# Shaping a nanobody against nucleoside 2-deoxyribosyltransferase

The target is nucleoside 2-deoxyribosyltransferase, an enzyme that moves deoxyribose from one nucleobase to another. The site combines loops and helices, offering aromatic rings, exposed backbone and positively charged lysines.

The target sequence: MAIIYIAGPMTGLKDFNRDSFYLAELALKEQGHEVRNPACLPTDWTRYEDYVEVSLVMLGQCEAAVFLPGSDKSKGAQIEKDLAERSGIPDHSQLLADVWDALNVAYIANKGVA

The starting binder, a 116-residue nanobody: QVQLVESGGGLVQPGGRLRLSCAASGFTFDDYEIQWYRQSPGTERELVAAIDDDDDEADYGDSVKGRFTISRDNAKTTVYLEMNSLKPEDTATYYCSAAQYMIEYWGRGTQVTVSS

Computed backbone of the complex, before any changes:
């Protein structure tokens, strides 16, 4: 049992790619983990800095992080990955192995559609 | 007040060209990724082109690669879509959007009709 941060691409994706974040959340909870999931934040905030500040607090509460498909091309996810590495928070994305194909399908579907 | 205003749509013959503009105001334009989407009745909106906020890197939907070019002018807070070799399948309402993380703004759209 760990507290796990979910990171991934959101900018410019259909519904901010939230279906991918929630699928990952369900998979991690089924394994007995607790999550910090930024996709749960309200979508009506207008200041980017507010989202960043809350997400950084969430990451700081976590013992590990997972990175969704497309994270390598996401500026926000890369910032969080760099911070996690500097903070000793390991990348445990292998925990998503059982749902990885579904996550890729969702990412591709969300990237080409508004 | 945030605004995205598309213009430059119209009726054009197959093989023609159009240039769409998206004029933005009310937010820090330079920090946003700008996207063009299009939608025909009964379909989902599909990504046409996107341009990054940092290095002006562009992405294109498969159906428009090689025919459309996206560009941005941060001094004028405007994004352009140059559309060449237009096909009847390009007929749609074209929407401009601006995104940063979970913040997203949309324009009202401009109609492009490609008809013989």
């Amino acid at each position: 049992m760990a507290i796990i941060y979910i990171a991934g691409p959101m900018t410019g994706l259909k519904d901010f790619n939230r279906d991918s974040f929630y699928l990952a959340e369900l998979a991690l909870k089924e394994q007995g983990h607790e999550v910090r999931n930024p996709a749960c934040l309200p979508t009506d905030w207008t200041r980017y800095e507010d989202y960043v500040e809350v997400s950084l607090v969430m990451l700081g509460q976590c013992e590990a992080a997972v990175f969704l498909p497309g994270s390598d091309k996401s500026k926000g996810a890369q910032i969080e990955k760099d911070l996690a590495e500097r903070s000793g928070i390991p990348d445990h994305s292998q925990l998503l192995a059982d749902v990885w194909d579904a996550l890729n399908v969702a990412y591709i579907a969300n990237k080409g559609v508004a | 007040q945030v605004q995205l205003v598309e213009s430059g749509g119209g009726l054009v013959q197959p093989g023609g060209r159009l240039r769409l503009s998206c004029a933005a105001s009310g937010f820090t334009f330079d920090d946003y990724e700008i996207q063009w989407y299009r939608q025909s009745p009964g379909t989902e909106r599909e990504l046409v082109a996107a341009i990054d906020d940092d290095d002006d890197e562009a992405d294109y939907g498969d159906s428009v690669k090689g025919r459309f070019t996206i560009s941005r002018d941060n001094a004028k807070t405007t994004v352009y879509l140059e559309m060449n070799s237009l096909k009847p399948e390009d007929t749609a309402t074209y929407y401009c959007s601006a995104a940063q993380y979970m913040i997203e703004y949309w324009g009202r759209g401009t109609q492009v009709t490609v008809s013989s």

Every structure and outcome here comes from computation, with no affinity ever measured. Numbering runs sequentially along each chain rather than following an antibody scheme. Each trial mutates the template, meaning the best binder so far, and is compared with it.

## CDR3 and the target's tyrosines

In CDR3, the binder's third variable loop, Y101 rests against target M10, Y48 and Y51. It also hydrogen-bonds to target S55 and, through its backbone, T11. Is Y101H a help, a hindrance or neither?

A large help, by prediction, and it becomes the template. H101 keeps these contacts except the bond to S55. Its smaller ring may fit more comfortably beside the target's tyrosines.

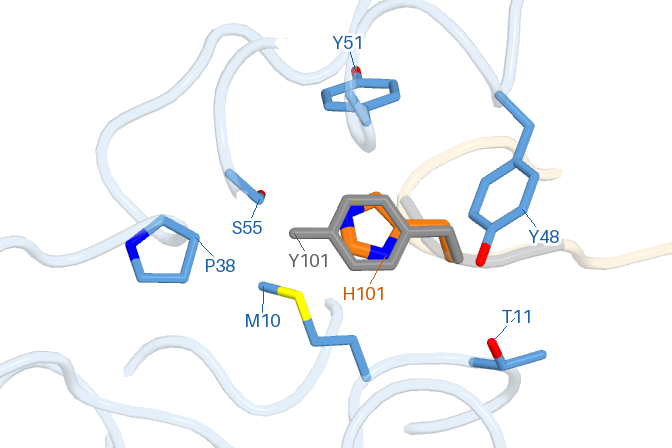
Y101H, with the old side chain in gray, the new one in orange, and target residues including M10, Y48, Y51 and S55 in blue. These views use one predicted model apiece and draw its polar contacts as dashes; the discussion ignores those that don't recur across predictions.

Binder Q100 leans on target Y48, while I103 lies against target W45, T46, R47, Y48 and Y51. Is Q100V/I103F expected to keep, gain or lose binding?

It is expected to lose a great deal. The binder can no longer be placed reliably, so contacts offer no explanation, and neither mutation can be singled out.

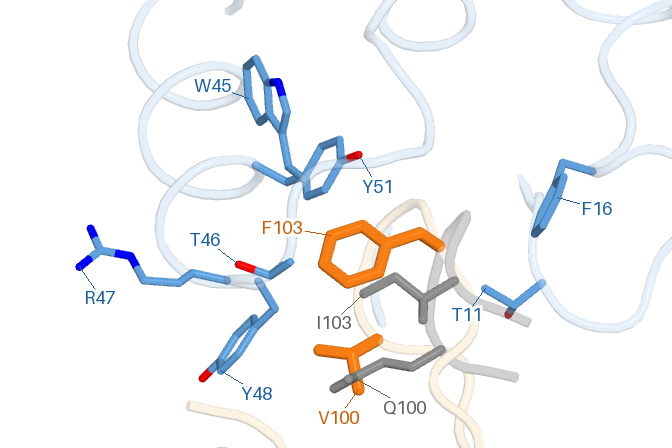
Q100V/I103F beside target W45, T46, R47, Y48 and Y51.

I103V takes one carbon from the isoleucine on that same target patch. Is binding tighter, looser or the same?

Looser, in the model. V103 retains only target T46 and Y51, suggesting that valine fills the space less well. New contacts from binder L47 and D59 to target V113, and a hydrogen bond from binder Y105 to the target's T46 backbone, do not compensate.

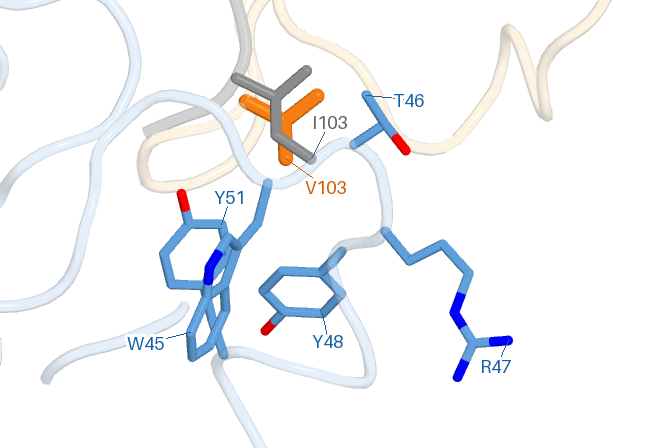
I103V with target T46, R47, Y48 and Y51.

## Around target T11

In CDR1, binder E33 only grazes target T11. Should E33L count as a gain-of-binding variant?

Yes, a gain is predicted, and L33 joins H101 in the template. Leucine settles against T11, plausibly because it suits threonine's methyl group and avoids holding a charge near the interface.

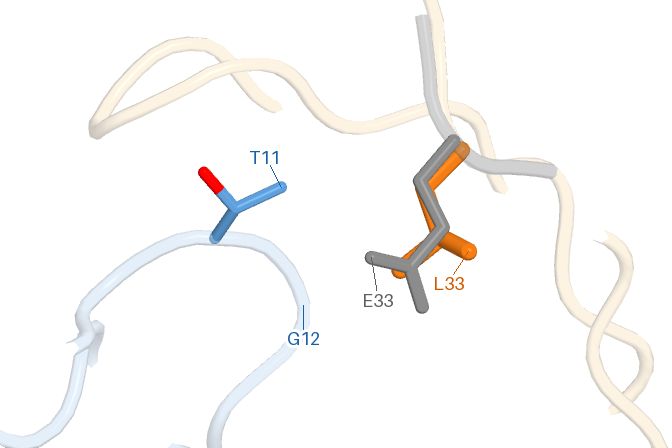
E33L next to target T11 and G12.

Binder Q100 touches target Y48, and H101 meets target T11, Y48 and Y51. How would Q100A/H101Y change the interaction?

It is predicted to weaken it. Those contacts survive, and Y101 adds target V52. Binder D31 also hydrogen-bonds to target Y48, and binder I103 reaches target W45, so the contacts do not explain the decline.

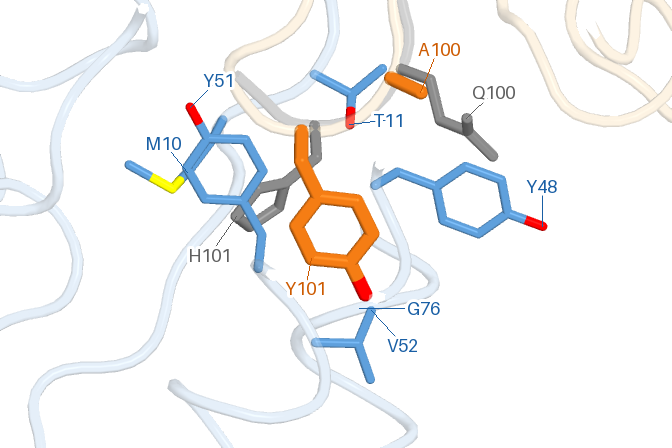
Q100A/H101Y among target T11, Y48, Y51 and V52.

## Target K75 and F16

Binder D53, in CDR2, forms a salt bridge with target K75, while binder E104 sits against target F16. Does D53E/E104Q help, hinder or do neither?

It helps predicted binding, and both mutations enter the template. E53 keeps the salt bridge and now also lies against K75, while Q104 stays on F16. Longer reach toward the lysine or a neutral amide beside the ring could be responsible, but this trial cannot separate them.

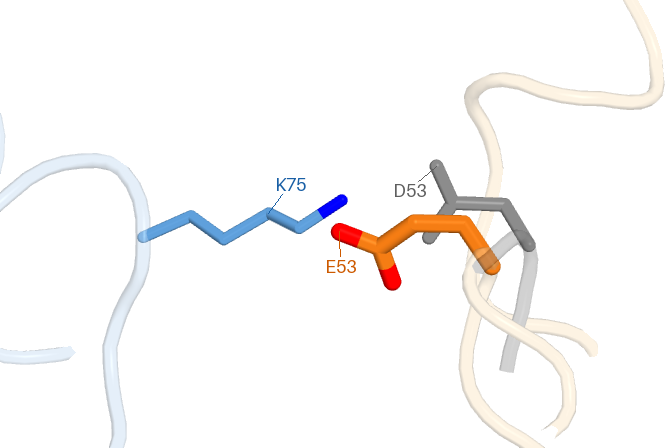
D53E with target K75.

## CDR3 and CDR1 along the target's loops

Binder A99 makes only glancing contact with target T11 and G12. Should we expect A99L to keep, gain or lose binding?

Expect a severe loss. No dependable bound arrangement emerges. Perhaps alanine occupies a gap too narrow for leucine.

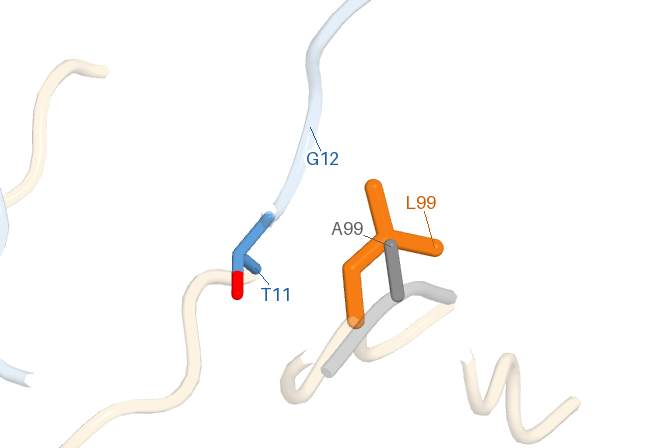
A99L near target T11 and G12.

Q100A alone trims the binder glutamine that rests on target Y48. Tighter, looser or the same?

Looser, as computed. A100 still touches Y48, and binder M102 picks up target R18 and A39. A methyl group may be a poor substitute for glutamine's long, polar-tipped chain beside the ring.

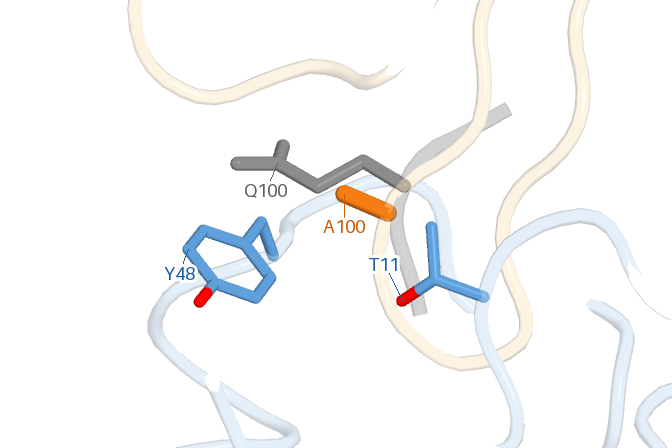
Q100A with target T11 and Y48.

In the current template, I103 nestles against target T46, R47, Y48 and Y51. Is I103F on its own a gain-of-binding variant?

No, predicted binding falls sharply. F103 has the same neighbors and binder H101 gains target M10, so contacts alone do not account for it. A broad, rigid ring may fit this surface poorly.

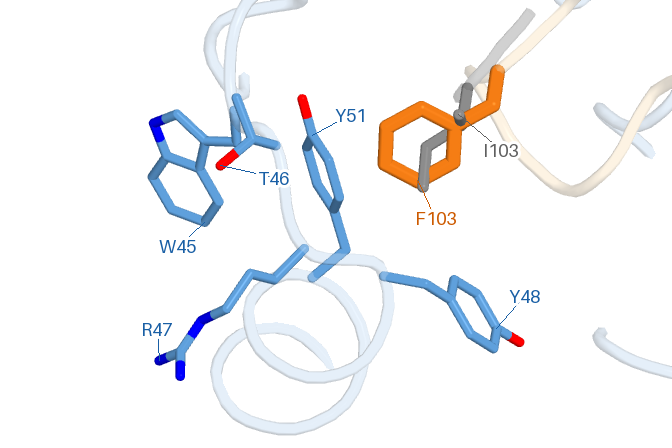
I103F against target T46, R47, Y48 and Y51.

Binder L33 rests on target T11, and Q100 on target Y48. What would L33T/Q100T do to the interaction?

It would greatly weaken it, the model says. T33 merely brushes T11, and T100 skims T11 and Y48. Binder Q104 also leaves target F16, though binder D62 gains target A114. Threonine may be too short at either position or both.

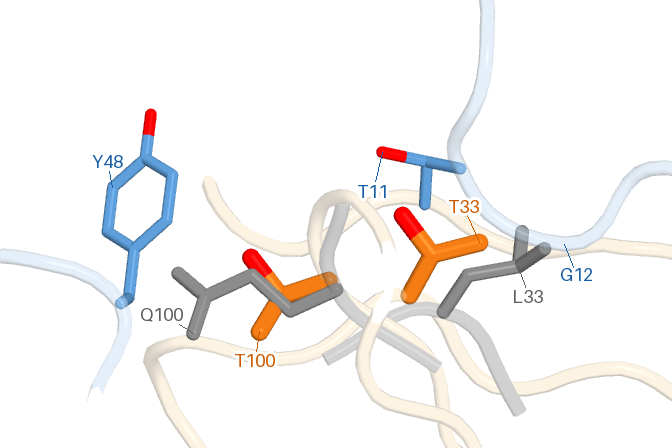
L33T/Q100T with target T11, G12 and Y48.

I103V returns on the updated template, shortening the side chain that meets target T46, R47, Y48 and Y51. Is it a help, a hindrance or neither here?

A predicted hindrance again. This time valine keeps all those neighbors, while binder H101 gains target M10 and binder Y105 bonds to the target's T46 backbone. Valine may touch the same residues less snugly.

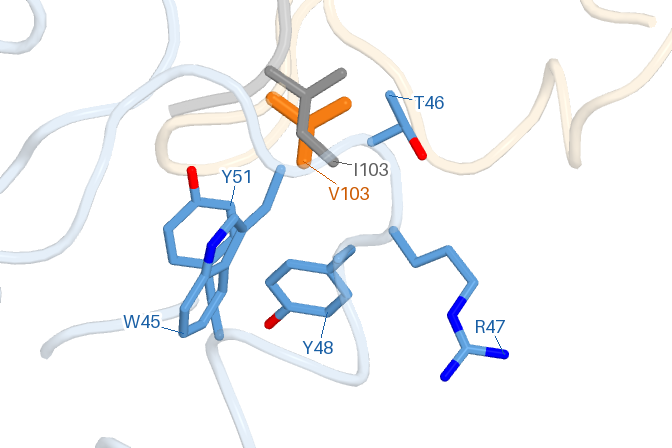
I103V beside target W45 through Y48, and Y51.

## The hydrophobic surface around target Y51

Binder M102 is tucked among target M10, F16, L41 and Y51. Is M102T likely to keep, gain or lose binding?

It is predicted to lose binding. T102 keeps F16, touches target T43 and hydrogen-bonds to Y51, but gives up M10 and L41. Elsewhere, binder Q104 loses F16, while binder D59 and H101 gain target A114 and M10, respectively. The new hydrogen bond probably cannot replace methionine's flexible, nonpolar reach.

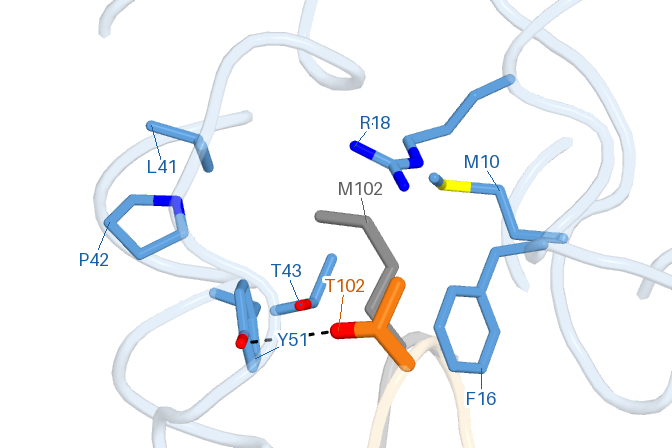
M102T among target M10, F16, L41, T43 and Y51.

I103S puts a small polar residue where isoleucine meets target T46, R47, Y48 and Y51. Is the result tighter, looser or unchanged?

Far looser, by prediction. S103 only grazes target F16 and T46, although binder H101 gains target M10. Lost hydrophobic packing is the likely cause.

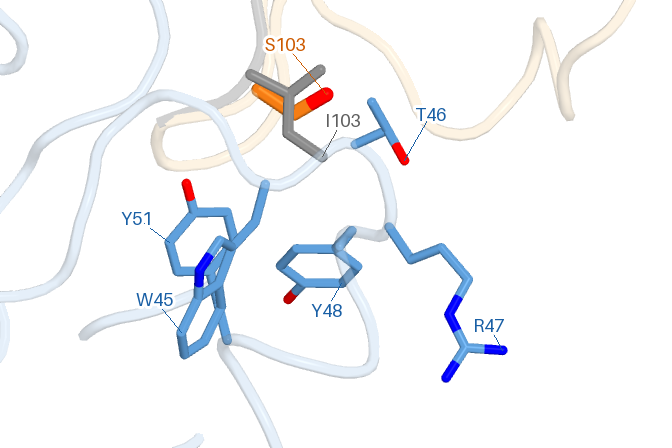
I103S with target T46, R47, Y48 and Y51.

Q100A/H101Y is now tried with E53 and Q104 in place. Beforehand, Q100 touches target Y48, and H101 meets target T11, Y48 and Y51. Does the pair qualify as a gain of binding?

No, computed binding drops again. The old contacts persist and Y101 adds target V52, while binder D31 bonds to target Y48 and binder M102 reaches target R18. The contacts leave the loss unexplained, and since Q100A also loses alone, tyrosine's share is unclear.

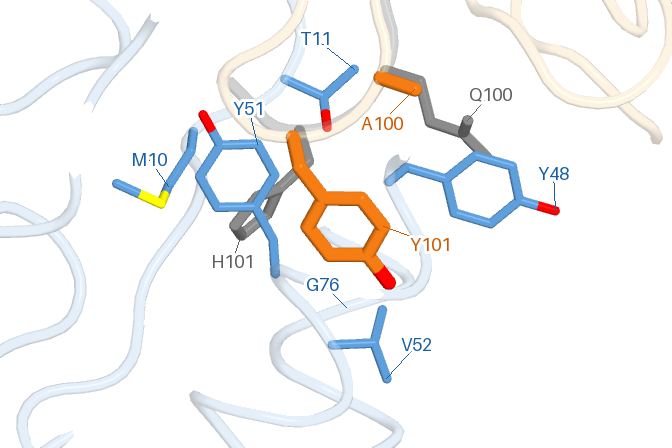
Q100A/H101Y beside target M10, T11, Y48, Y51 and V52.

## Either side of target Y48

Binder D31 has no stable contact with the target, whereas Q100 lies on target Y48. How would D31N/Q100A affect the interaction?

It is predicted to weaken it greatly. N31 has no lasting partner either, A100 stays on Y48, and binder M102 gains target R18. The salt bridge from binder E53 to target K75 gives way to one from binder D52. The loss exceeds that of Q100A alone, hinting that D31's charge matters indirectly, at least alongside A100.

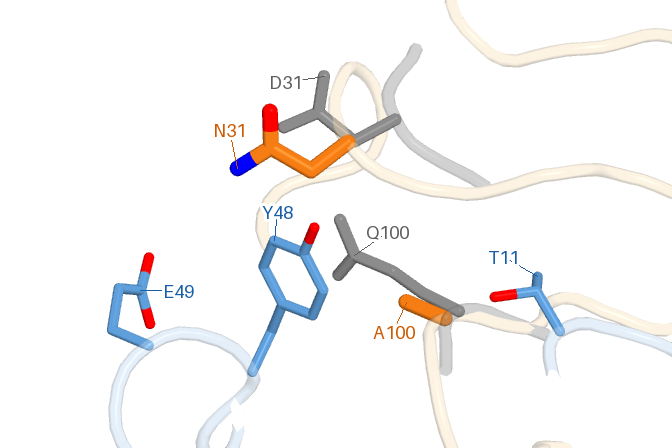
D31N/Q100A near target T11, Y48 and E49.

Binder Q100 and I103 share target Y48, with I103 also covering target T46, R47 and Y51. Would Q100L/I103S help, hinder or make no difference?

It hinders modelled binding severely. L100 holds Y48, but S103 scarcely reaches T46. Binder H101 gains target M10, and binder Y105 bonds to the T46 backbone. I103S alone causes a large loss, so leucine evidently fails to rescue it, and its own effect remains unknown.

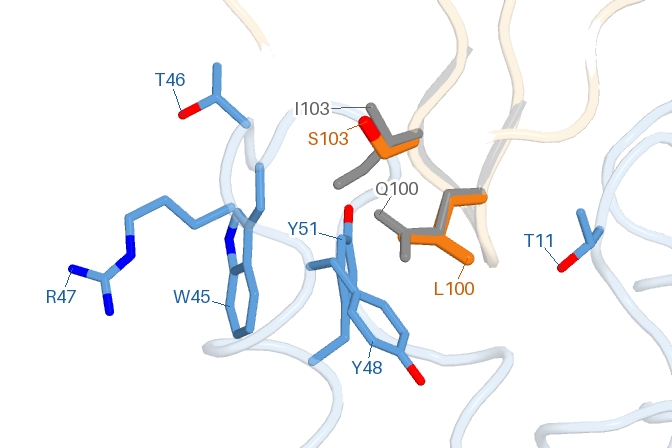
Q100L/I103S with target T11, T46, R47, Y48 and Y51.

I103L keeps the size of the side chain lying on target T46, R47, Y48 and Y51, but moves its branch point. Is binding expected to hold, rise or fall?

It is expected to fall. L103 loses R47 and keeps the rest, while binder H101 gains target M10. Shape appears to matter here as well as hydrophobicity.

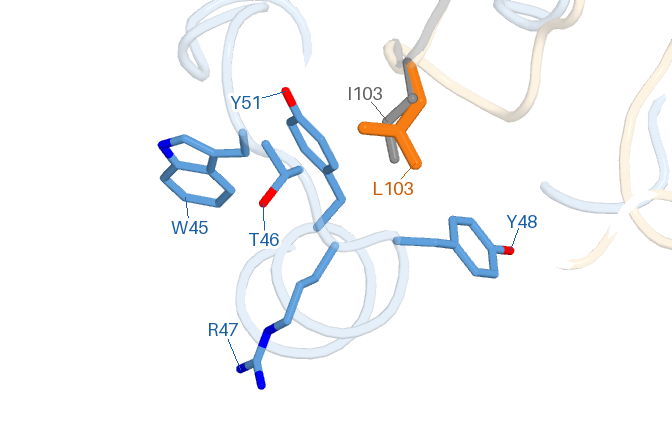
I103L against target T46, R47, Y48 and Y51.

## The whole interface

The best design overall is E33L/D53E/Y101H/E104Q. It has a confidently modelled interface and is predicted to bind far better than the starting nanobody.

Its sequence: QVQLVESGGGLVQPGGRLRLSCAASGFTFDDYLIQWYRQSPGTERELVAAIDEDDDEADYGDSVKGRFTISRDNAKTTVYLEMNSLKPEDTATYYCSAAQHMIQYWGRGTQVTVSS

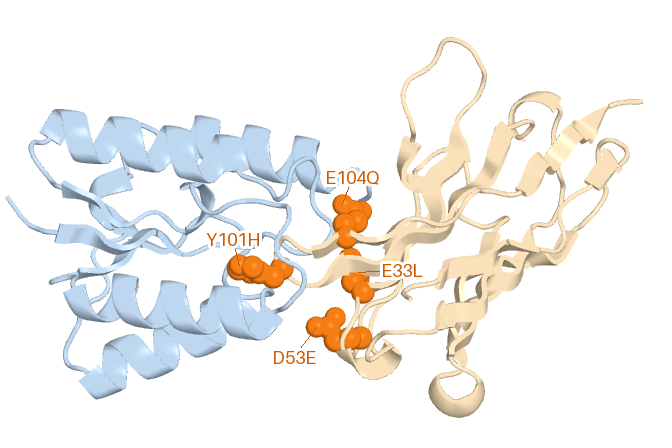
The final complex, with the target in pale blue, the binder in pale orange and the side chains that differ from the start as orange spheres.

The predictions favor a CDR3 closely fitted to target F16, Y48 and Y51. On the binder, that means glutamine at 100, histidine rather than tyrosine at 101, the long nonpolar methionine at 102, and isoleucine at 103, where smaller, larger and differently branched replacements all fare worse.

Around that core, they favor a hydrophobic L33 against target T11. Binder Q35 supplies a hydrogen bond to the target's G12 backbone, and binder L47 and D59 rest on target V113, though none of these is varied. Acidic residues at binder 53 and 54 pair with target K75, and E53 and the neutral Q104 are supported only as a pair.

The predictions argue against adding bulk at binder 99, shortening 100 or 102, and putting a ring or a small polar group at 103. Extra contacts elsewhere repeatedly fail to offset changes to this core, so its fit is the first thing to protect.